# Fitting a helical minibinder to a bacterial DUF6922 protein

The target, a bacterial DUF6922 domain-containing protein: MRKNKLPEFLKKYFWDVDFEKIDEEKGALFIIHRFLDRGNDKAIRWMWRTYSKNLISEVITKRRGFSPKTANFWADLLNIDKRKVVCLQTPYLKMRQMHWPY

The starting binder, of 65 residues: QPESLDELFEKFPNQRYFLILEASADYIKDLSEEELEKIFKKTGGPKFDDETYKKAAKLIWKFMQ

Predicted starting complex, target first:
Amino acid sequence: MRKNKLPEFLKKYFWDVDFEKIDEEKGALFIIHRFLDRGNDKAIRWMWRTYSKNLISEVITKRRGFSPKTANFWADLLNIDKRKVVCLQTPYLKMRQMHWPY
Amino acid sequence: QPESLDELFEKFPNQRYFLILEASADYIKDLSEEELEKIFKKTGGPKFDDETYKKAAKLIWKFMQ
Repeated sequence: MRKNKLPEFLKKYFWDVDFEKIDEEKGALFIIHRFLDRGNDKAIRWMWRTYSKNLISEVITKRRGFSPKTANFWADLLNIDKRKVVCLQTPYLKMRQMHWPY
Repeated sequence: QPESLDELFEKFPNQRYFLILEASADYIKDLSEEELEKIFKKTGGPKFDDETYKKAAKLIWKFMQ
């Protein structure tokens, strides 16, 4: 009776949490973020079938933790205004540089 | 020069982005061949010449049609 449980082939992406407790609906933003960052083609196809384009675009726009390359790629692909993408803004880029100065 | 998507993706150092483009094809807006070429240059870097990126964009664009 776990209709929101993730398919088992996605387990490898969730090494840092209890995979069996992940809820497809309640964890949507977290799951989308993980797949935009690390998903292969099968994970990305599943993401597109499972979540709306608007929700996926929201994750790209508002969430932190994407590299500039990854954020640029998705923004270009989805035609998202890069001025609205947090990970491409100068304050975020400076903070990221402070964490990896070398 | 690669003749297929599979051959092309094996030669690019960051295949993930090209595989994601293929996986996203039904869900993204219509990208022109030129827009795809620019994306591929950004993701592949300067490793390949312009003709290779144009061919990659054309192969992906045809797949999306």

The site is largely helical. On the target, Ile44, Trp48, Phe73, Trp74 and Leu77 form a hydrophobic surface, bordered by charged residues such as Asp41, Arg45, Arg49 and Asp76 and by a loop around Gly39. The binder faces it with helices 2 and 3.

All structures and binding effects here are model predictions, and experiments might show otherwise. Each candidate is made by mutating the best binder so far, called the template, and is compared with it.

## 1. Ile20Met + Leu21Phe + Lys42Asn

Binder Ile20 rests against target Ile44, Phe73 and Trp74, and Leu21 against target Phe73 and Leu77. Binder Lys42 forms a salt bridge with target Asp76.

As a result of these mutations, predicted affinity decreases sharply, and the template stays. No reliable binding mode emerges. Reshaping central side chains may spoil the fit, but the loss of the positive charge could also contribute.

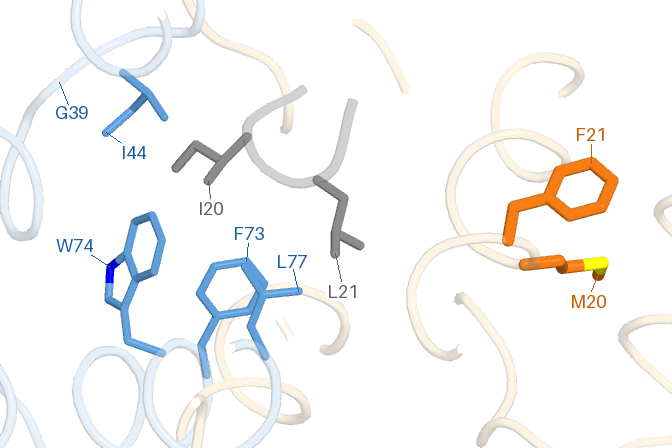
Ile20Met and Leu21Phe overlaid on the template's pose near target Ile44, Phe73, Trp74 and Leu77, with old side chains gray, new ones orange and target residues blue. Only one of the repeated predictions is pictured each time, with dashes for its possible hydrogen bonds; the description keeps to bonds found in a majority of the models.

## 2. Glu22Ala + Glu35Lys

Binder Glu22 grazes target Arg45, while Glu35, in helix 3, has no lasting contact.

With both mutations, predicted binding comes out stronger, and this candidate becomes the template. Ala22 remains marginal, but Lys35 hydrogen-bonds to target Asn79 and the backbone of Asp76 and Leu77. Lysine's reach and charge plausibly suit the carbonyls at this helix end, although its effect is not isolated.

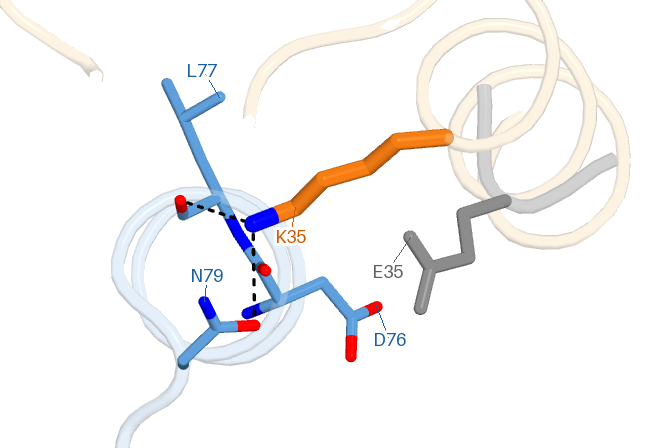
Glu35Lys beside target Asp76, Leu77 and Asn79.

## 3. Tyr27Glu + Ile39Lys

Binder Tyr27 lies against target Trp48 and Arg49, and Ile39 against target Phe73 and Leu77.

Against the target, the pair makes for a far worse predicted binder and is dropped. The complex has no dependable structure. Both mutations put charge against hydrophobic surface, where shedding water is probably costly.

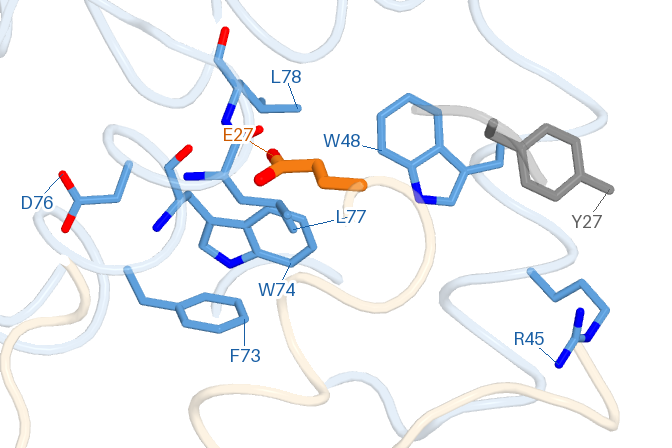
Tyr27Glu overlaid on the template's pose, with target residues including Arg45 and Trp48.

## 4. Leu19Arg

Binder Leu19, in helix 2, only brushes target Asp41.

As a result of Leu19Arg, predicted affinity increases, and the mutation is kept. Arg19 also only brushes Asp41. Binder Ile20 gains contact with target Asn40, while Leu21 loses target Leu77. The contacts do not explain the gain, though a positive charge near an aspartate may help.

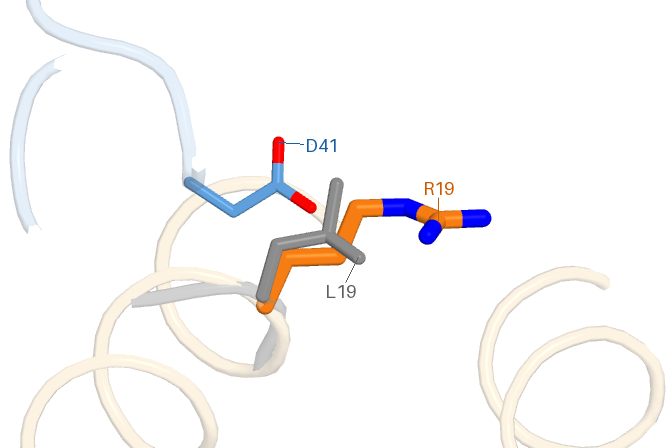
Leu19Arg near target Asp41.

## 5. Ser24Trp

Binder Ser24 sits against target Trp48 and hydrogen-bonds to it.

With Ser24Trp, predicted binding comes out far weaker than for the template, which stays. The binder can no longer be placed reliably. An indole probably overfills the space, and it also removes serine's hydroxyl.

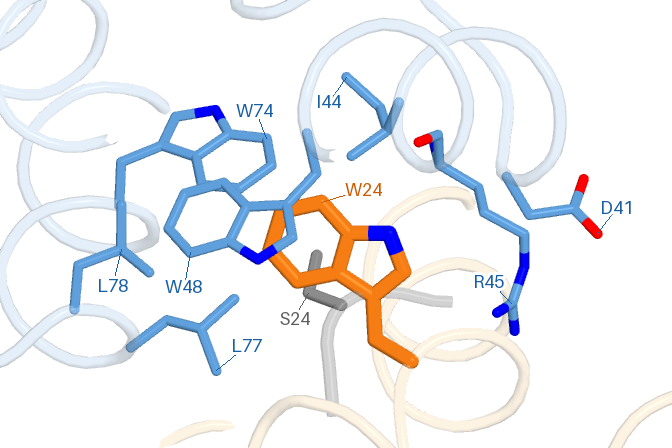
Ser24Trp among target Ile44, Trp48, Trp74 and Leu77.

## 6. Ile20Leu + Ser24Ala + Asp30Ile

Binder Ile20 contacts target Asn40, Ile44, Phe73 and Trp74. Binder Ser24 bonds to target Trp48, and Asp30, in a loop, skims target Asn79.

These mutations make for a much poorer predicted binder and are discarded. The placement is again uncertain. Leucine branches differently from isoleucine and alanine lacks a hydroxyl, so even modest changes may upset this region. The individual effects cannot be separated.

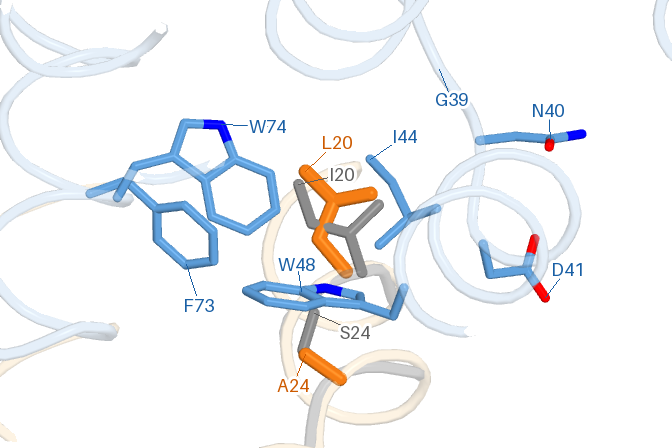
Ile20Leu and Ser24Ala near target Ile44, Trp48, Phe73 and Trp74.

## 7. Asp26Glu + Thr43Ala + Phe63Ser

Binder Asp26 is barely within reach of target Arg45, as Thr43 is of target Lys69 and Phe73. Binder Phe63, in helix 4, has no persistent contact.

As a result of the three mutations, predicted affinity increases, giving a new template. Glu26 forms a salt bridge with target Arg45, probably thanks to its extra methylene. Ala43 makes a backbone hydrogen bond with target Lys69, while Ser63 stays off the interface. Binder Arg19 now pairs with target Asp41, and Leu21 and Leu31 meet target Leu77. The gain may be shared among these changes.

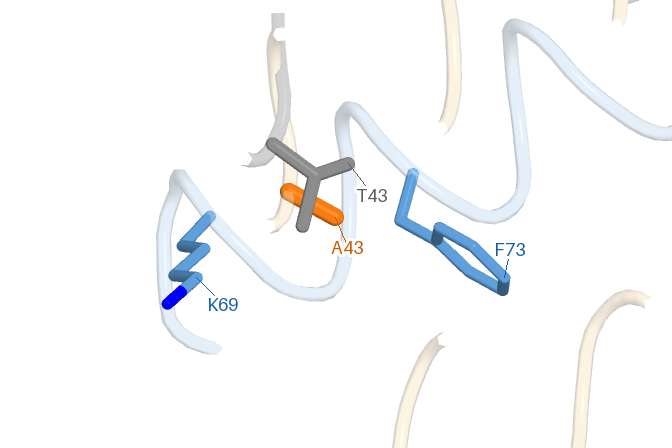
Thr43Ala beside target Lys69 and Phe73.

## 8. Leu21Gln + Ser24Phe + Ile28Met

Binder Leu21 covers target Phe73 and Leu77, Ser24 bonds to target Trp48, and the loop residue Ile28 touches target Trp48 and Leu77.

With this set, modelled binding comes out far weaker, and the template stands. No trustworthy arrangement is found. Phenylalanine may crowd position 24 as tryptophan seemed to, and glutamine brings polarity to a nonpolar patch. The part played by Met28 is unresolved.

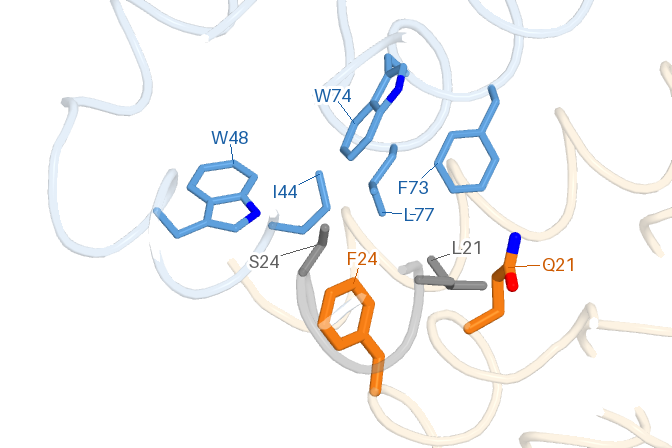
Ser24Phe and Leu21Gln overlaid on the template's pose near target Trp48, Phe73 and Leu77.

## 9. Phe48Tyr + Lys58Arg

Neither binder Phe48, in a loop, nor Lys58, in helix 4, holds a contact with the target.

The pair makes for an essentially unchanged predicted binder and is not adopted. Both replacements are conservative and remain off the interface, which probably accounts for the result.

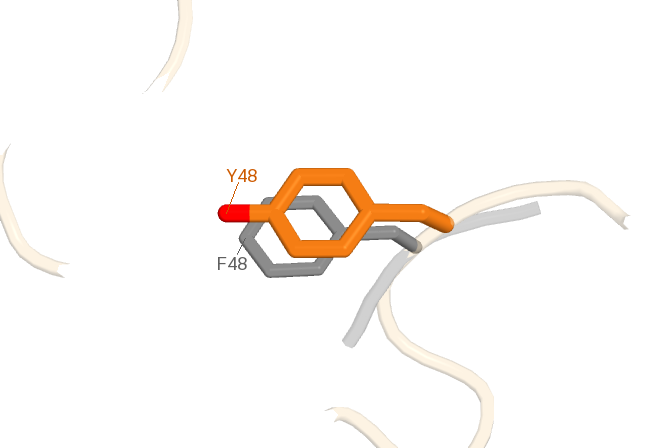
Phe48Tyr, with no target residue close enough to draw.

## 10. Arg16Asn + Glu26Asn + Lys35Leu

Binder Arg16 hydrogen-bonds to the backbone of target Phe35, Leu36 and Gly39 and leans on Arg38. Binder Glu26 pairs with target Arg45, and Lys35 bonds to the backbone of target Asp76.

As a result of these mutations, predicted affinity falls steeply, and all are dropped. Asn16 only grazes target Gly39 and Asn40, while Asn26 and Leu35 lose contact. The binder shifts, breaking its bonds to target Asp41, Lys69 and Thr70. These long, charged side chains probably help hold it in register.

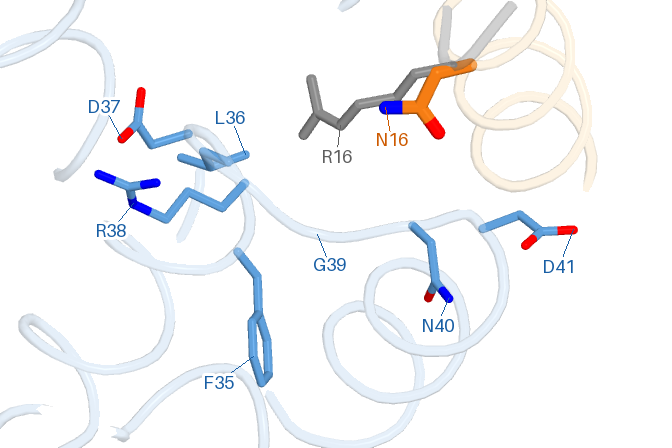
Arg16Asn beside target Phe35, Leu36, Arg38, Gly39 and Asn40.

## 11. Arg16Trp + Tyr27Trp + Lys35Asn

Binder Arg16 and Lys35 bond to the target backbone, while Tyr27 lies across target Arg45, Trp48 and Arg49.

With these mutations, predicted binding comes out much weaker than for the template, which is retained. Trp27 keeps the same neighbors, but Trp16 trades the backbone bonds for contact with target Phe73, and Asn35 disengages. Binder Tyr17 loses target Lys69 and Thr70, and the Glu26 salt bridge breaks. Aromatic contact appears a poor substitute for arginine's hydrogen-bond donors.

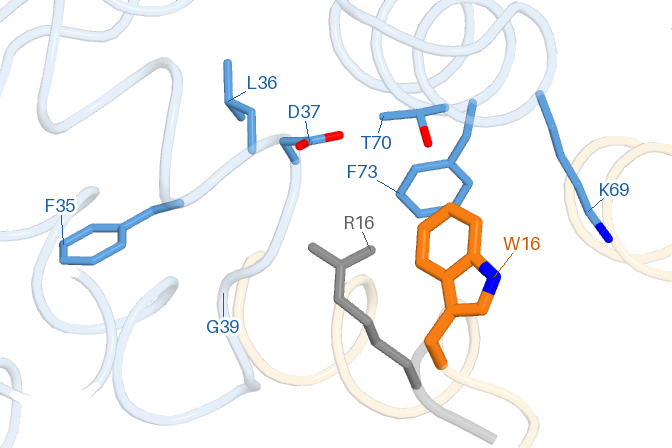
Arg16Trp with target Phe35, Leu36, Gly39 and Phe73.

## 12. Tyr17Phe + Tyr27Asp

Binder Tyr17 contacts target Lys69 and Phe73 and hydrogen-bonds to Thr70. Binder Tyr27 spans target Arg45, Trp48 and Arg49.

The pair makes for a worse predicted binder and is set aside. Phe17, lacking the hydroxyl, keeps only target Phe73. Asp27 keeps only target Trp48, and the Glu26 salt bridge disappears. Despite the nearby arginines, position 27 seems better served by a broad ring than by an acid.

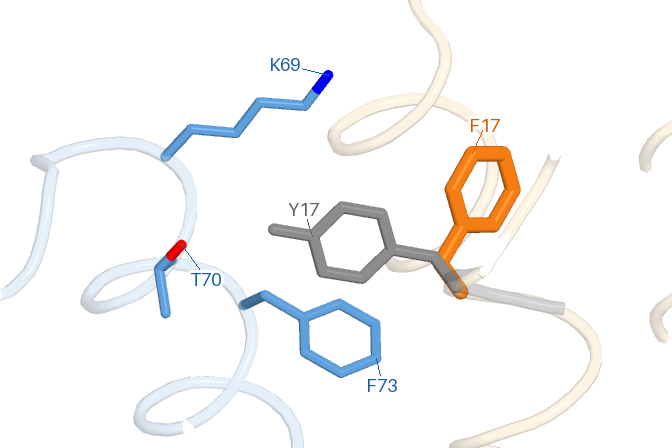
Tyr17Phe beside target Lys69, Thr70 and Phe73.

## 13. Ala23Leu + Glu26Trp

Binder Ala23 nestles against target Asp41, Ile44 and Arg45, and Glu26 pairs with that same arginine.

As a result of both mutations, predicted affinity drops sharply, and the template stays. Leu23 keeps alanine's neighbors, while Trp26 makes no lasting contact. The lost salt bridge is a likely cost, and crowding at position 23 may add to it.

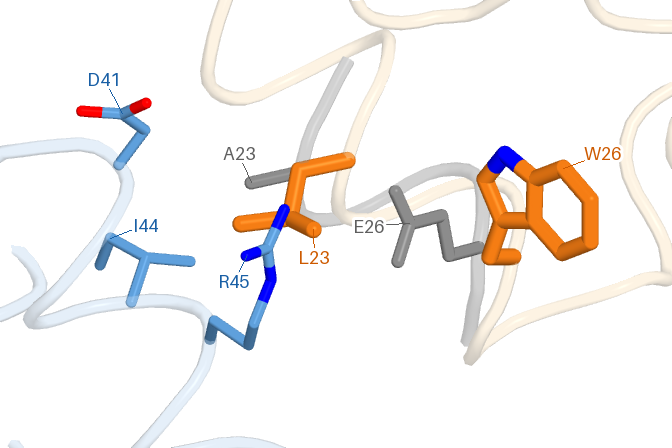
Ala23Leu and Glu26Trp near target Asp41, Ile44 and Arg45.

## 14. Tyr27Phe + Ile28Met + Phe40Leu

Binder Tyr27 covers target Arg45, Trp48 and Arg49, and Ile28 touches target Trp48 and Leu77. Binder Phe40, in helix 3, has no stable contact.

With this set, predicted binding comes out stronger, and the candidate becomes the template. Phe27 preserves the ring's contacts and adds a backbone hydrogen bond with target Lys53. Met28 extends to target Lys53 and Leu78, while Leu40 stays clear. Binder Lys35 loses its bond to target Asp76. Methionine's flexible reach may improve the fit, though no mutation is tested alone.

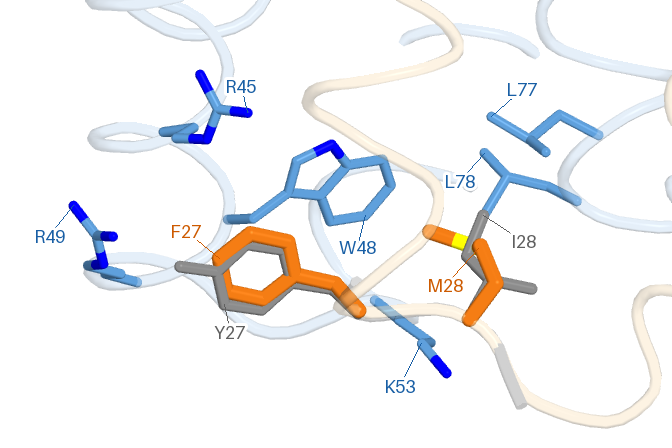
Tyr27Phe and Ile28Met against target Arg45, Trp48, Arg49, Lys53, Leu77 and Leu78.

## 15. Gln15Asp + Lys29Pro + Trp61Lys

Binder Gln15 and Lys29, both in loops, and Trp61, in helix 4, have no consistent contact with the target.

These mutations make for about the same predicted binder and are not carried forward. The new residues also stay off the interface, which probably explains the tolerance. Binder Glu26 settles against target Arg45, while Met28 loses target Leu78.

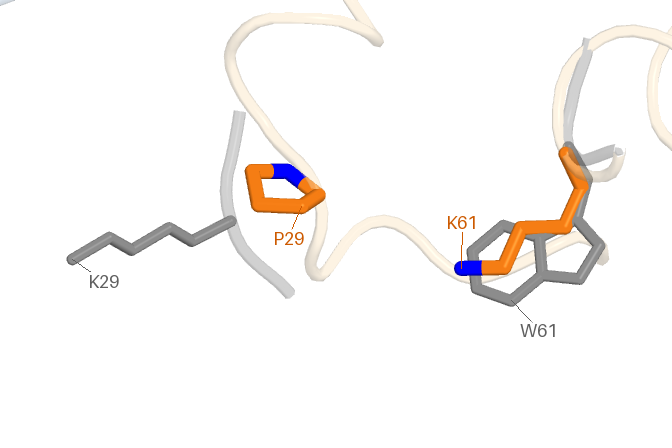
Lys29Pro and Trp61Lys, with the template overlaid on the candidate's pose and no target residue close enough to draw.

## 16. Arg16Asn + Ile20Ala + Phe48Tyr

Binder Arg16 bonds to the backbone of target Phe35, Leu36 and Gly39, and Ile20 meets target Ile44, Phe73 and Trp74. Binder Phe48 lies outside the interface.

As a result of these mutations, predicted affinity decreases, and the template remains. Asn16 loses contact, Ala20 no longer reaches target Ile44, and Tyr48 stays clear. Binder Tyr17 engages target Thr70 more closely, but apparently cannot make up for the shortened side chains.

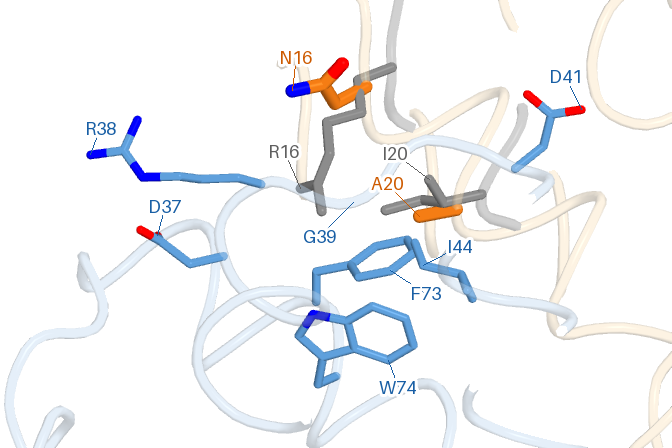
Ile20Ala and Arg16Asn near target Arg38, Gly39, Ile44, Phe73 and Trp74.

## The final design

Candidate 14 is the best overall: QPESLDELFEKFPNQRYFRILAASAEFMKDLSEEKLEKILKKAGGPKFDDETYKKAAKLIWKSMQ

It carries Leu19Arg + Glu22Ala + Asp26Glu + Tyr27Phe + Ile28Met + Glu35Lys + Phe40Leu + Thr43Ala + Phe63Ser. It is predicted to bind far better than the starting binder, and its interface is modelled with confidence.

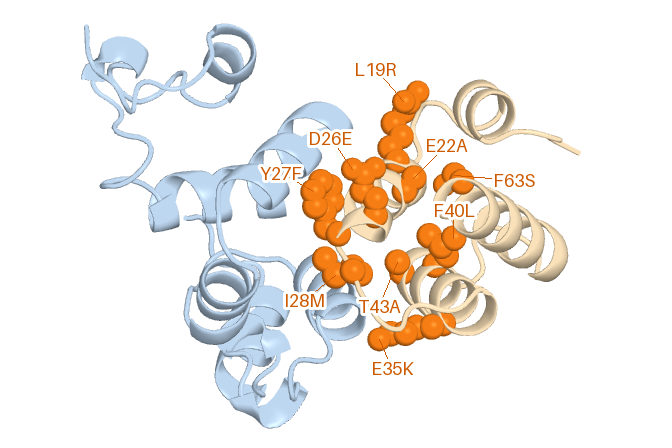
The final complex, with the target pale blue, the binder pale orange and side chains that differ from the start as orange spheres.

## What the target wants

The predictions favor a closely fitted hydrophobic center. Binder Ile20, Leu21 and Ile39 cover the surface around target Phe73, with small Ala23 and hydrogen-bonding Ser24 alongside. An aromatic ring at binder position 27 and a nonpolar chain at 28, here phenylalanine and methionine, lie against target Trp48.

Around this center, they favor polar groups long enough to reach their partners. Binder Arg16 bonds to the target backbone near Gly39, and Tyr17 to target Thr70. Binder Arg19 pairs with target Asp41, Glu26 with target Arg45 and Arg49, and Lys42 with target Asp76, while Lys35 bonds to target Asn79.

They disfavor bulk at binder position 24, charged or polar replacements at 21, 27 and 39, reshaping Ile20, and giving up Arg16 or Glu26. Most of these inferences rest on combined mutations, and only Leu19Arg and Ser24Trp are tested singly. Changes confined to positions off the interface make little predicted difference.